Substitutions in a nanobody designed against an Acidobacteriota DUF465 domain-containing protein

The starting design was a 113-residue nanobody (VHH) that sat against a largely helical surface of a DUF465 domain-containing protein from Acidobacteriota. All structures and binding outcomes described here were computational predictions, not measurements. Residues are numbered sequentially along each chain, not by an antibody scheme.

Target sequence: MDKTERLREELMRIDPEFRELAREHRRYEERLSELAALPFPSDEEQLEEITLKKKKLAIKDQMHAIILRYQKAQERAH

Starting design: DVQLQASGGGSVQAGGSLRLSCVASQNISSFVYMGWYRQVPGSQRERVALIFDGGTLYAGSVEGRFTISRDNAKNSIYLQMNNLKPEDSAVYYCRAKLLGDYWGQGTQVTVSS

This is the structural model for those sequences.
């Protein structure tokens, strides 16, 4: 298991704020899967898909930033 | 040991503004994130806002009215609270996340109608 994945799993265990971000990311993933399955999406559904893709990317970037800062904090304690 | 000192609370009428400050005893650029939480007696402490590298998060009830910011040179974070409502009345706490959690003592915000 690489270091980034180990830190992600640790943060999932110990940090409620990190868990909330992960939950929102999963919620967006699930809604995007539903939208992708539509044969004839409306204009509103197309806009929702674009919006959710942006929100999902932002959450992924936010979670990665938290992992990197947590790694730095661990290295300083070493 | 990280020490956090919150200030800036007070009493205002609805529609008013307050700015909370939280000063840390060490360089805040080393923290994983910092934030503001609030608590009304008899309820759980709730997240108001977080700030970290890459962005900010707000509770839905305060989005558009509150702004969290930080000043690394002063080892401080701030919460600008505009258009205050009676339901914003609470004790506000600042928090810093490193390997563990550090909390300041609270500062009371009271909004009268």
């Amino acid at each position: 298991m690489d270091k980034t994945e180990r830190l992600r799993e640790e943060l999932m265990r110990i940090d409620p704020e990190f868990r909330e971000l992960a939950r929102e990311h999963r919620r967006y993933e699930e809604r995007l899967s539903e939208l992708a399955a539509l044969p004839f999406p409306s204009d509103e559904e197309q806009l929702e898909e674009i919006t959710l893709k942006k929100k999902k990317l932002a959450i992924k970037d936010q979670m990665h930033a938290i992992i990197l800062r947590y790694q730095k904090a661990q290295e300083r304690a070493h | 040991d990280v020490q956090l000192q919150a200030s800036g609370g007070g009493s205002v009428q609805a529609g008013g503004s307050l700015r909370l400050s939280c000063v840390a005893s060490q360089n805040i650029s080393s923290f994983v994130y910092m934030g503001w939480y609030r608590q009304v007696p008899g309820s759980q402490r709730e997240r108001v806002a977080l700030i970290f590298d890459g962005g900010t998060l707000y509770a839905g009830s305060v989005e558009g009215r509150f702004t969290i910011s930080r000043d690394n040179a002063k080892n401080s974070i701030y919460l600008q609270m505009n258009n205050l409502k009676p339901e914003d009345s609470a004790v506000y706490y600042c928090r810093a996340k490193l390997l563990g959690d550090y909390w300041g003592q609270g500062t009371q915000v009271t909004v009268s109608s």

In the binder's CDR1, Ser29 and Phe31 made backbone hydrogen bonds to target Arg69, Val32 lay against target Ile66, Arg69 and Tyr70, and Tyr33 hydrogen-bonded to target Asp15. Framework Tyr37 and Arg47 engaged target Glu17, with Arg47 also reaching Glu20. CDR2 covered target Glu17, Leu21 and Gln62, and its Asp53 formed a salt bridge with target Arg69. In CDR3, Leu98 and Leu99 met the target helix around Ala73. Each subsequent design was made from, and compared with, the best design so far, called the template.

V32L/F52D enlarged the valine facing target Ile66, Arg69 and Tyr70 and replaced the ring against target Gln62 with a carboxylate. The design ranked far lower and could not be placed reliably on the target. Crowding at position 32 or loss of nonpolar surface at 52 may have been responsible.

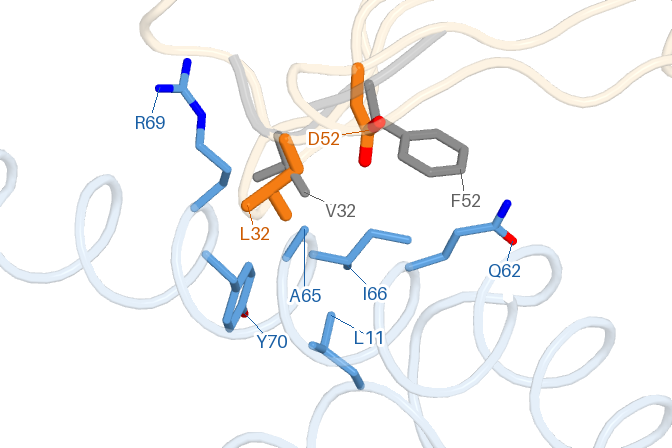
V32L/F52D overlaid on the template pose near target Gln62, Ile66, Arg69 and Tyr70, with old side chains gray, new ones orange and target residues blue. Here and below, any dashes link polar atoms that lie close in one sampled model; a bond that most other predictions lack is treated as absent in the text.

S30F/G54S altered two peripheral residues: Ser30 grazed target Arg69 and Arg76, and Gly54 grazed target Gln62. Predicted affinity fell sharply. No dependable binding mode emerged, and the light original contacts did not explain the loss.

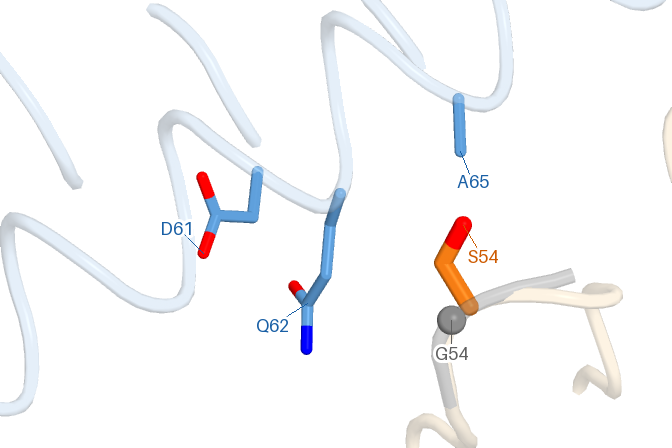
G54S overlaid on the template pose near target Asp61, Gln62 and Ala65.

V32I/L50A added a carbon beside target Ile66, Arg69 and Tyr70 and shortened the leucine resting on target Glu17. The pair was predicted to be strongly deleterious, leaving the binder's position uncertain. A tight fit around Val32 would be consistent with both substitutions there, although trimming Leu50 could have mattered as much.

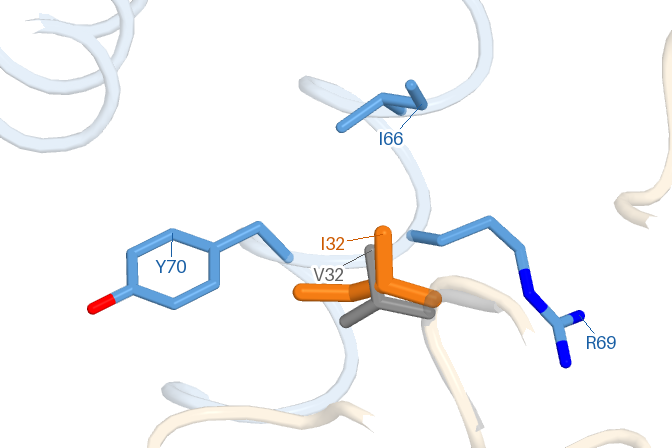
V32I on the template pose, with target Ile66, Arg69 and Tyr70.

R95N/L99F changed CDR3, where Arg95 lightly contacted target Asp15 and Glu17, and Leu99 lay against target Tyr70, Ala73 and Gln74. The design greatly underperformed in silico and gave no well-defined complex. Removing a positive charge near two acids, or introducing a rigid ring against the helix, could have been costly.

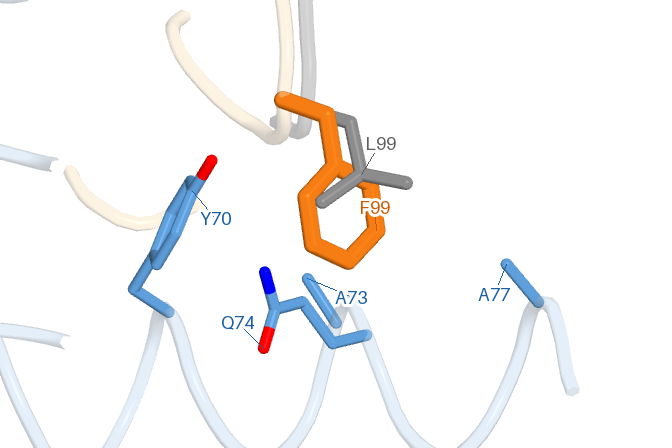
L99F on the template pose, with target Tyr70, Ala73 and Gln74.

G54T/L99Y added a branched side chain near target Gln62 and exchanged the leucine on target Tyr70, Ala73 and Gln74 for tyrosine. It ranked far lower, with its interface unresolved. Position 99 may have accommodated aromatic rings poorly, but the threonine's effect could not be separated.

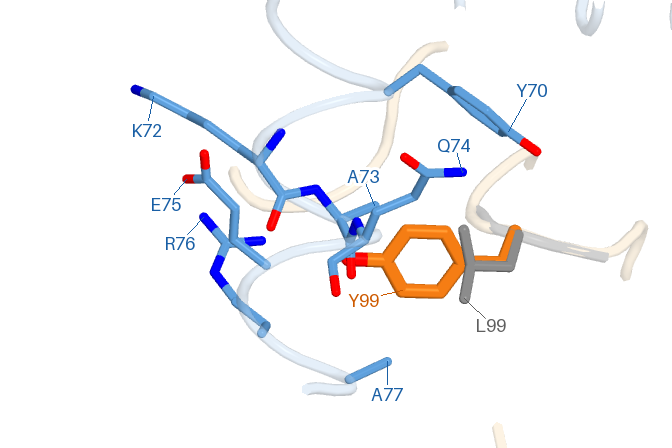
L99Y on the template pose, with target Tyr70, Ala73, Gln74 and Ala77.

S29G/R95Q replaced the serine that shared a backbone hydrogen bond with target Arg69 and the arginine near target Asp15 and Glu17. This design was expected to be a weaker binder, and its placement was unreliable. Glycine may have loosened CDR1, while glutamine lacked the charge to complement the acids.

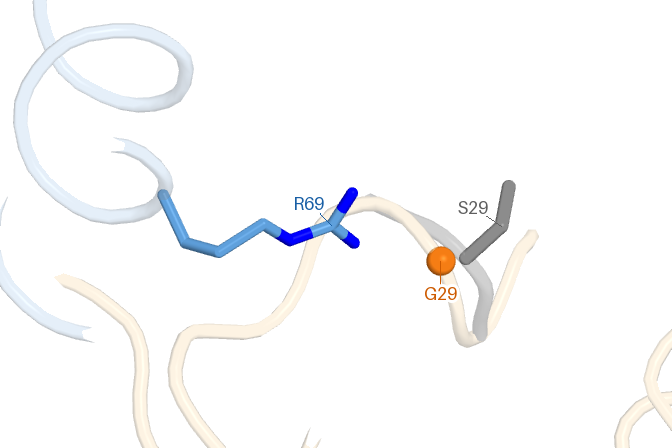
S29G on the template pose, with target Arg69.

S30R/L99G put arginine where serine skirted target Arg69 and Arg76, and removed the side chain contacting target Tyr70, Ala73 and Gln74. Predicted affinity fell steeply. New contacts could not be assigned, but charge repulsion and lost hydrophobic packing were both plausible causes.

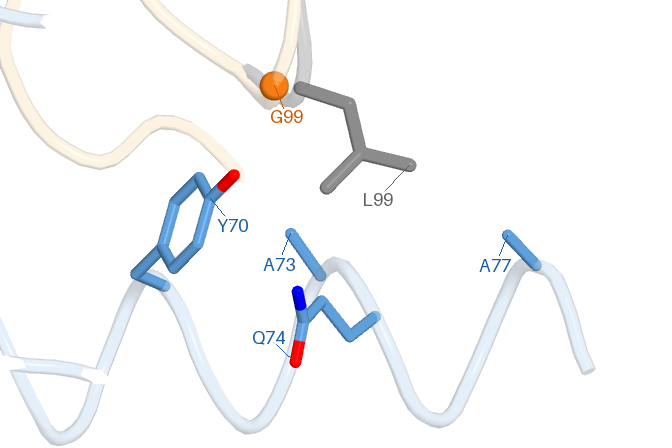
L99G on the template pose, with target Tyr70, Ala73 and Gln74.

Y33H/F52L reduced two aromatic residues: Tyr33, which hydrogen-bonded to target Asp15 and leaned on Glu17, and Phe52, beside target Gln62. The design ranked far lower and had no convincing orientation. The shorter histidine may have failed to reach Asp15, though neither substitution was tested alone.

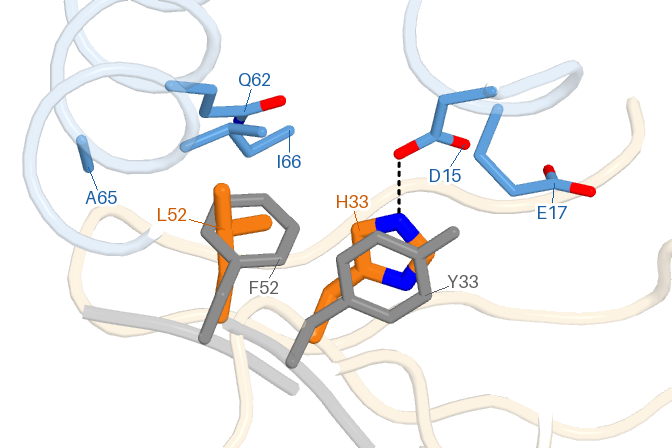
Y33H/F52L with target Asp15, Glu17, Gln62 and Ile66.

F31W/Y33I enlarged the residue whose backbone bonded to target Arg69 and removed the phenol at target Asp15 and Glu17. It was expected to be a much weaker binder, and the geometry remained uncertain. Isoleucine has no hydrogen-bonding side chain, so loss of the Asp15 bond was again a possible cause.

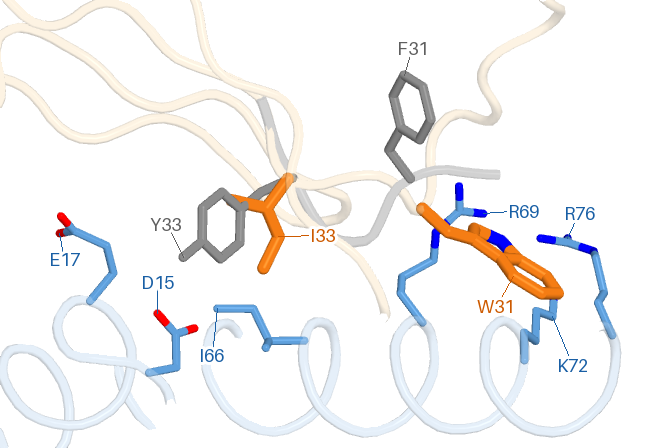
F31W/Y33I on the template pose, with target Asp15, Glu17, Arg69 and Arg76.

S30N/L57I modified the serine at the edge of target Arg69 and Arg76 and the leucine on target Leu21. The pair was predicted to be beneficial and became the template. Asn30 lay against target Arg76 and hydrogen-bonded to it, Ile57 reached target Gln62 as well as Leu21, and binder Phe52 gained contact with target Ala65. A longer polar residue at 30 and altered branching at 57 may each have improved the fit.

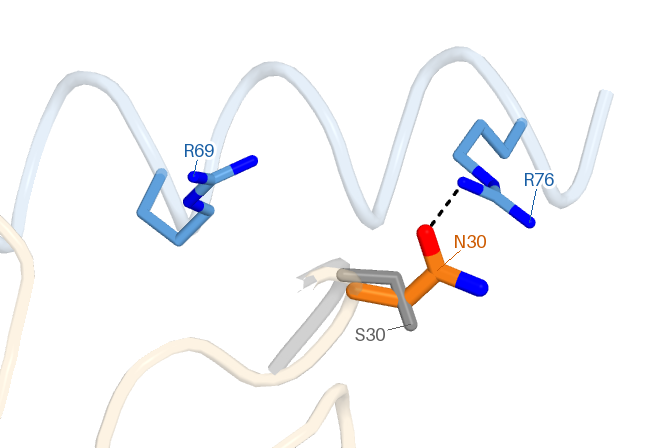
S30N with target Arg69 and Arg76.

G54E/L98S changed two residues with only glancing contacts in this template, Gly54 with target Gln62 and Ala65, and Leu98 with target Tyr70 and Ala73. The design ranked far lower. Glu54 settled against Ala65, but binder Phe52 and Leu99 lost their packing with target Ile66 and Tyr70, respectively, and binder Arg95 lost a salt bridge to target Asp15. The small, polar serine may have unsettled CDR3.

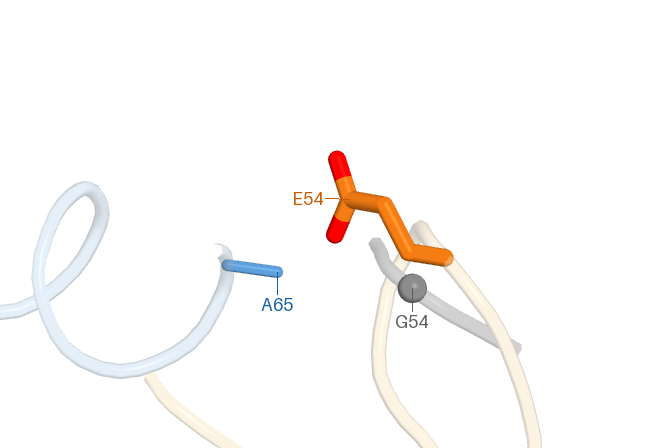
G54E with target Ala65.

F52L/G54E replaced the ring covering target Gln62, Ala65 and Ile66 and the glycine just brushing Gln62 and Ala65. Predicted affinity rose, and this design became the template. Leu52 retained Gln62 and Ile66, while Glu54 extended across target Asp61, Gln62 and Ala65. The added packing may have outweighed the like charges of Glu54 and Asp61. Both substitutions had appeared in lower-ranking designs, which suggested that their earlier partners, Y33H and L98S, had been the liabilities.

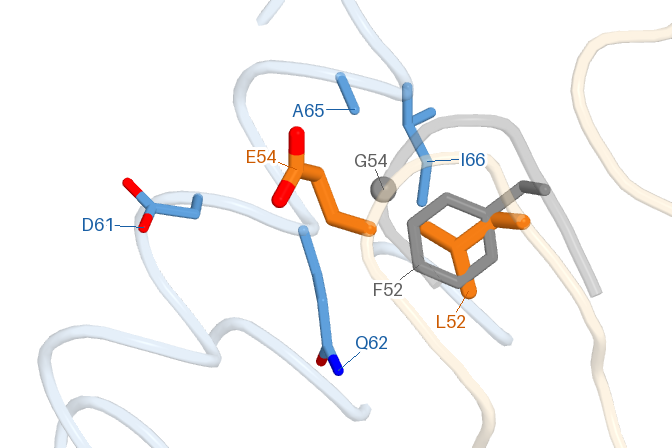
F52L/G54E with target Asp61, Gln62, Ala65 and Ile66.

S29D/T56S altered the serine with a backbone bond to target Arg69 and a threonine marginally in contact with target Gln62. The design outperformed the template in silico and replaced it. Both positions kept their contacts; binder Phe31 regained its backbone bond to Arg69 and Asp53 added packing there, while binder Leu98 lost packing with target Ala73. Extra negative charge near Arg69 may have helped, although Asp29 formed no salt bridge.

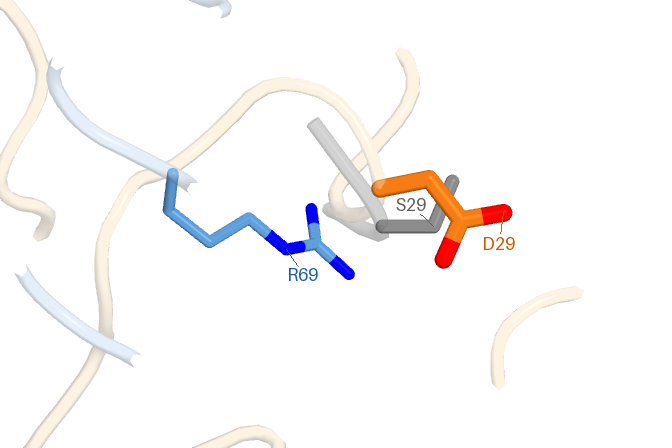
S29D with target Arg69.

N30W/F31E replaced Asn30, which rested on target Arg76 and made a backbone hydrogen bond to it, and Phe31, whose backbone bonded to target Arg69. The pair was predicted to be highly deleterious, yielding no trustworthy complex. A bulky indole or the loss of the phenyl ring may have distorted the loop that presented these bonds.

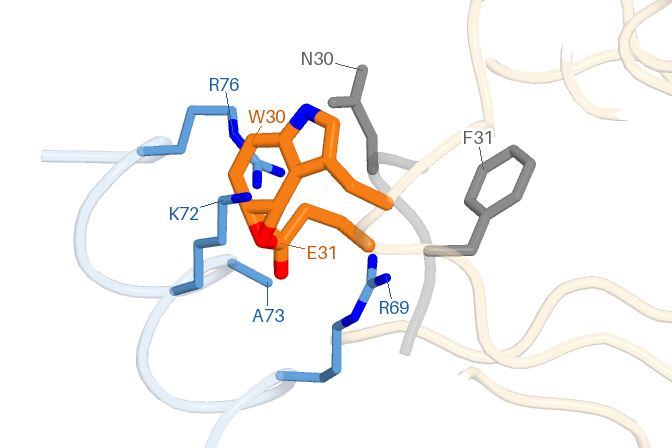
N30W/F31E on the template pose, with target Arg69, Lys72 and Arg76.

N30E/E54Y exchanged the asparagine bonded to target Arg76 and the glutamate spanning target Asp61, Gln62 and Ala65. It was predicted to be neutral, and the template was retained. Glu30 contacted Arg76 without the hydrogen bond, and Tyr54 covered the same residues as glutamate, while packing elsewhere was both gained and lost. Relief of repulsion near Asp61 may have offset the missing bond.

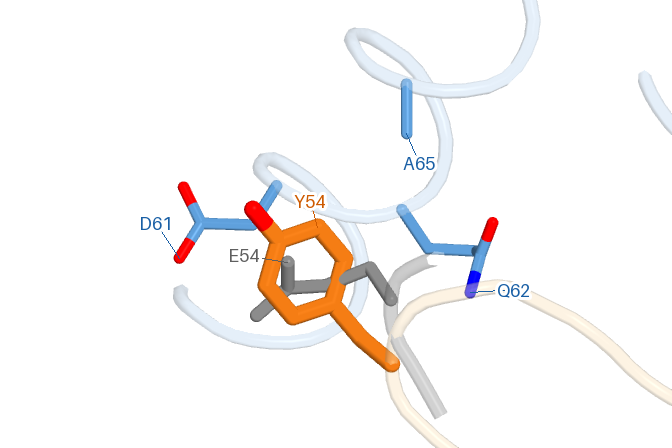
E54Y with target Asp61, Gln62 and Ala65.

E54G/L99G removed one side chain from target Asp61, Gln62 and Ala65 and another from target Tyr70, Ala73 and Gln74. Predicted affinity fell greatly. Gly54 made only faint contact and Gly99 none that persisted. Binder Arg95 switched its salt bridge from target Asp15 to Glu17. New bridges from binder Asp29 to target Arg69 and Lys72 apparently could not compensate for the lost packing.

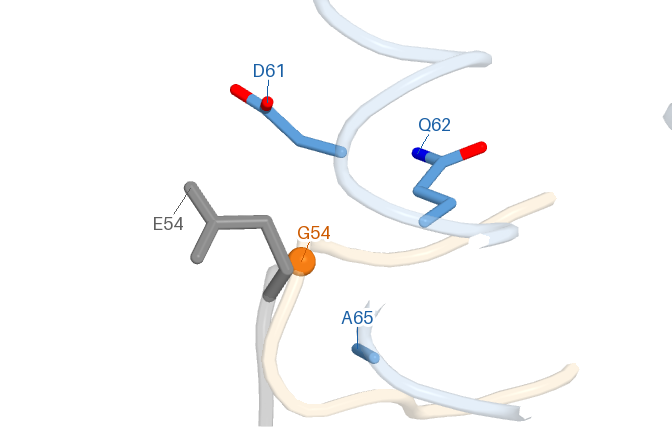
E54G with target Asp61, Gln62 and Ala65.

V32F/L99F introduced rings in place of the valine at target Ile66, Arg69 and Tyr70 and the leucine at target Tyr70, Ala73 and Gln74. The design ranked far lower, without a credible binding mode. Crowding on either side of Tyr70 would agree with the earlier enlargements at these positions.

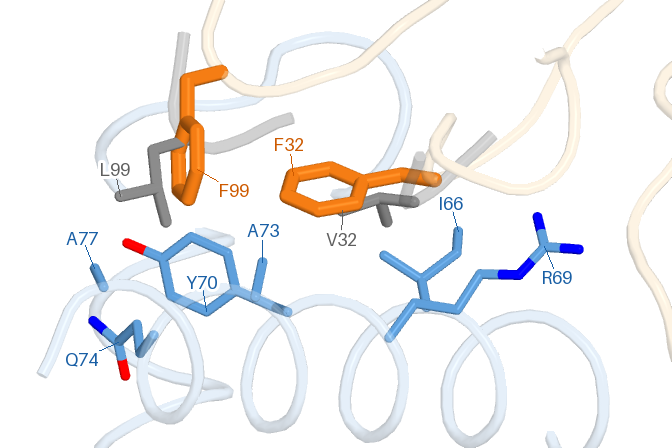
V32F/L99F on the template pose, with target Ile66, Arg69, Tyr70 and Ala73.

I57L/L99G reverted the isoleucine on target Leu21 and Gln62 and stripped the side chain from the position facing target Tyr70, Ala73 and Gln74. It was expected to be a much weaker binder, and its contacts were indeterminate. Every design containing L99G had fared poorly, pointing to the missing leucine as the likelier cause.

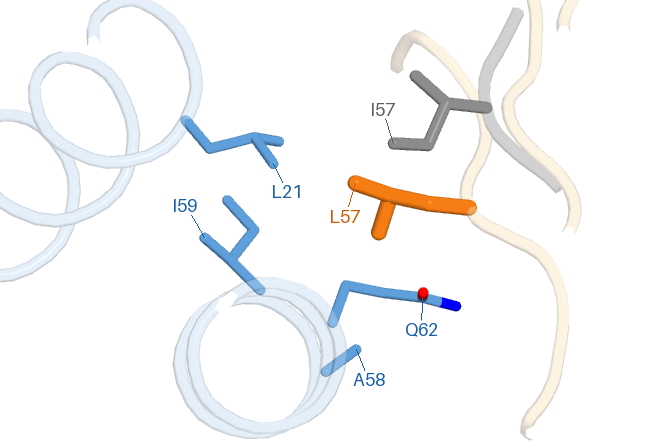
I57L on the template pose, with target Leu21 and Gln62.

The best design overall carried S29D/S30N/F52L/G54E/T56S/L57I. It ranked far higher than the starting design and had a confidently predicted interface.

Final design: DVQLQASGGGSVQAGGSLRLSCVASQNIDNFVYMGWYRQVPGSQRERVALILDEGSIYAGSVEGRFTISRDNAKNSIYLQMNNLKPEDSAVYYCRAKLLGDYWGQGTQVTVSS

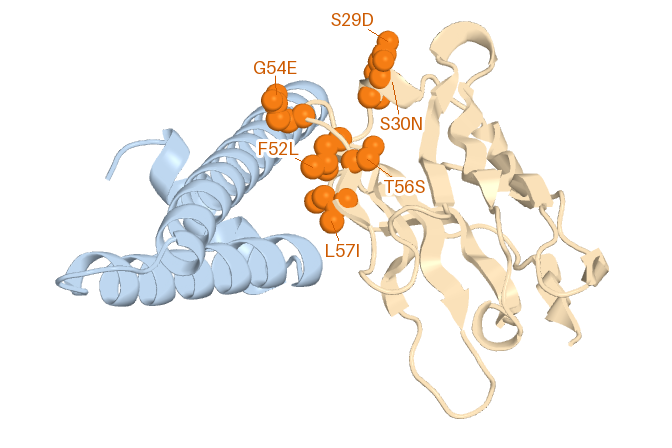
The final complex, with the target pale blue, the binder pale orange and side chains that differ from the start as orange spheres.

The predictions favored a binder with aliphatic Val32 and Leu99 against the target helix from Ile66 to Gln74, and with Leu52 and Ile57 around target Gln62. The target's acidic patch was met by hydrogen-bonding and positive side chains: binder Tyr33 and Arg95 at Asp15, and Tyr37 and Arg47 at Glu17, with Leu50 alongside. Target Arg69 was held by binder Asp53 and backbone bonds from Asp29 and Phe31. A modestly sized polar residue at binder position 30 suited target Arg76, and position 54 accepted glutamate or tyrosine, both long enough to span target Asp61 to Ala65.

The predictions disfavored designs that enlarged binder Val32, placed glycine or an aromatic residue at 99, placed an aromatic residue or arginine at 30, or gave up Phe31, Tyr33, Leu50, Arg95 or Leu98. Because substitutions were always made in pairs, these single-position preferences remained inferences.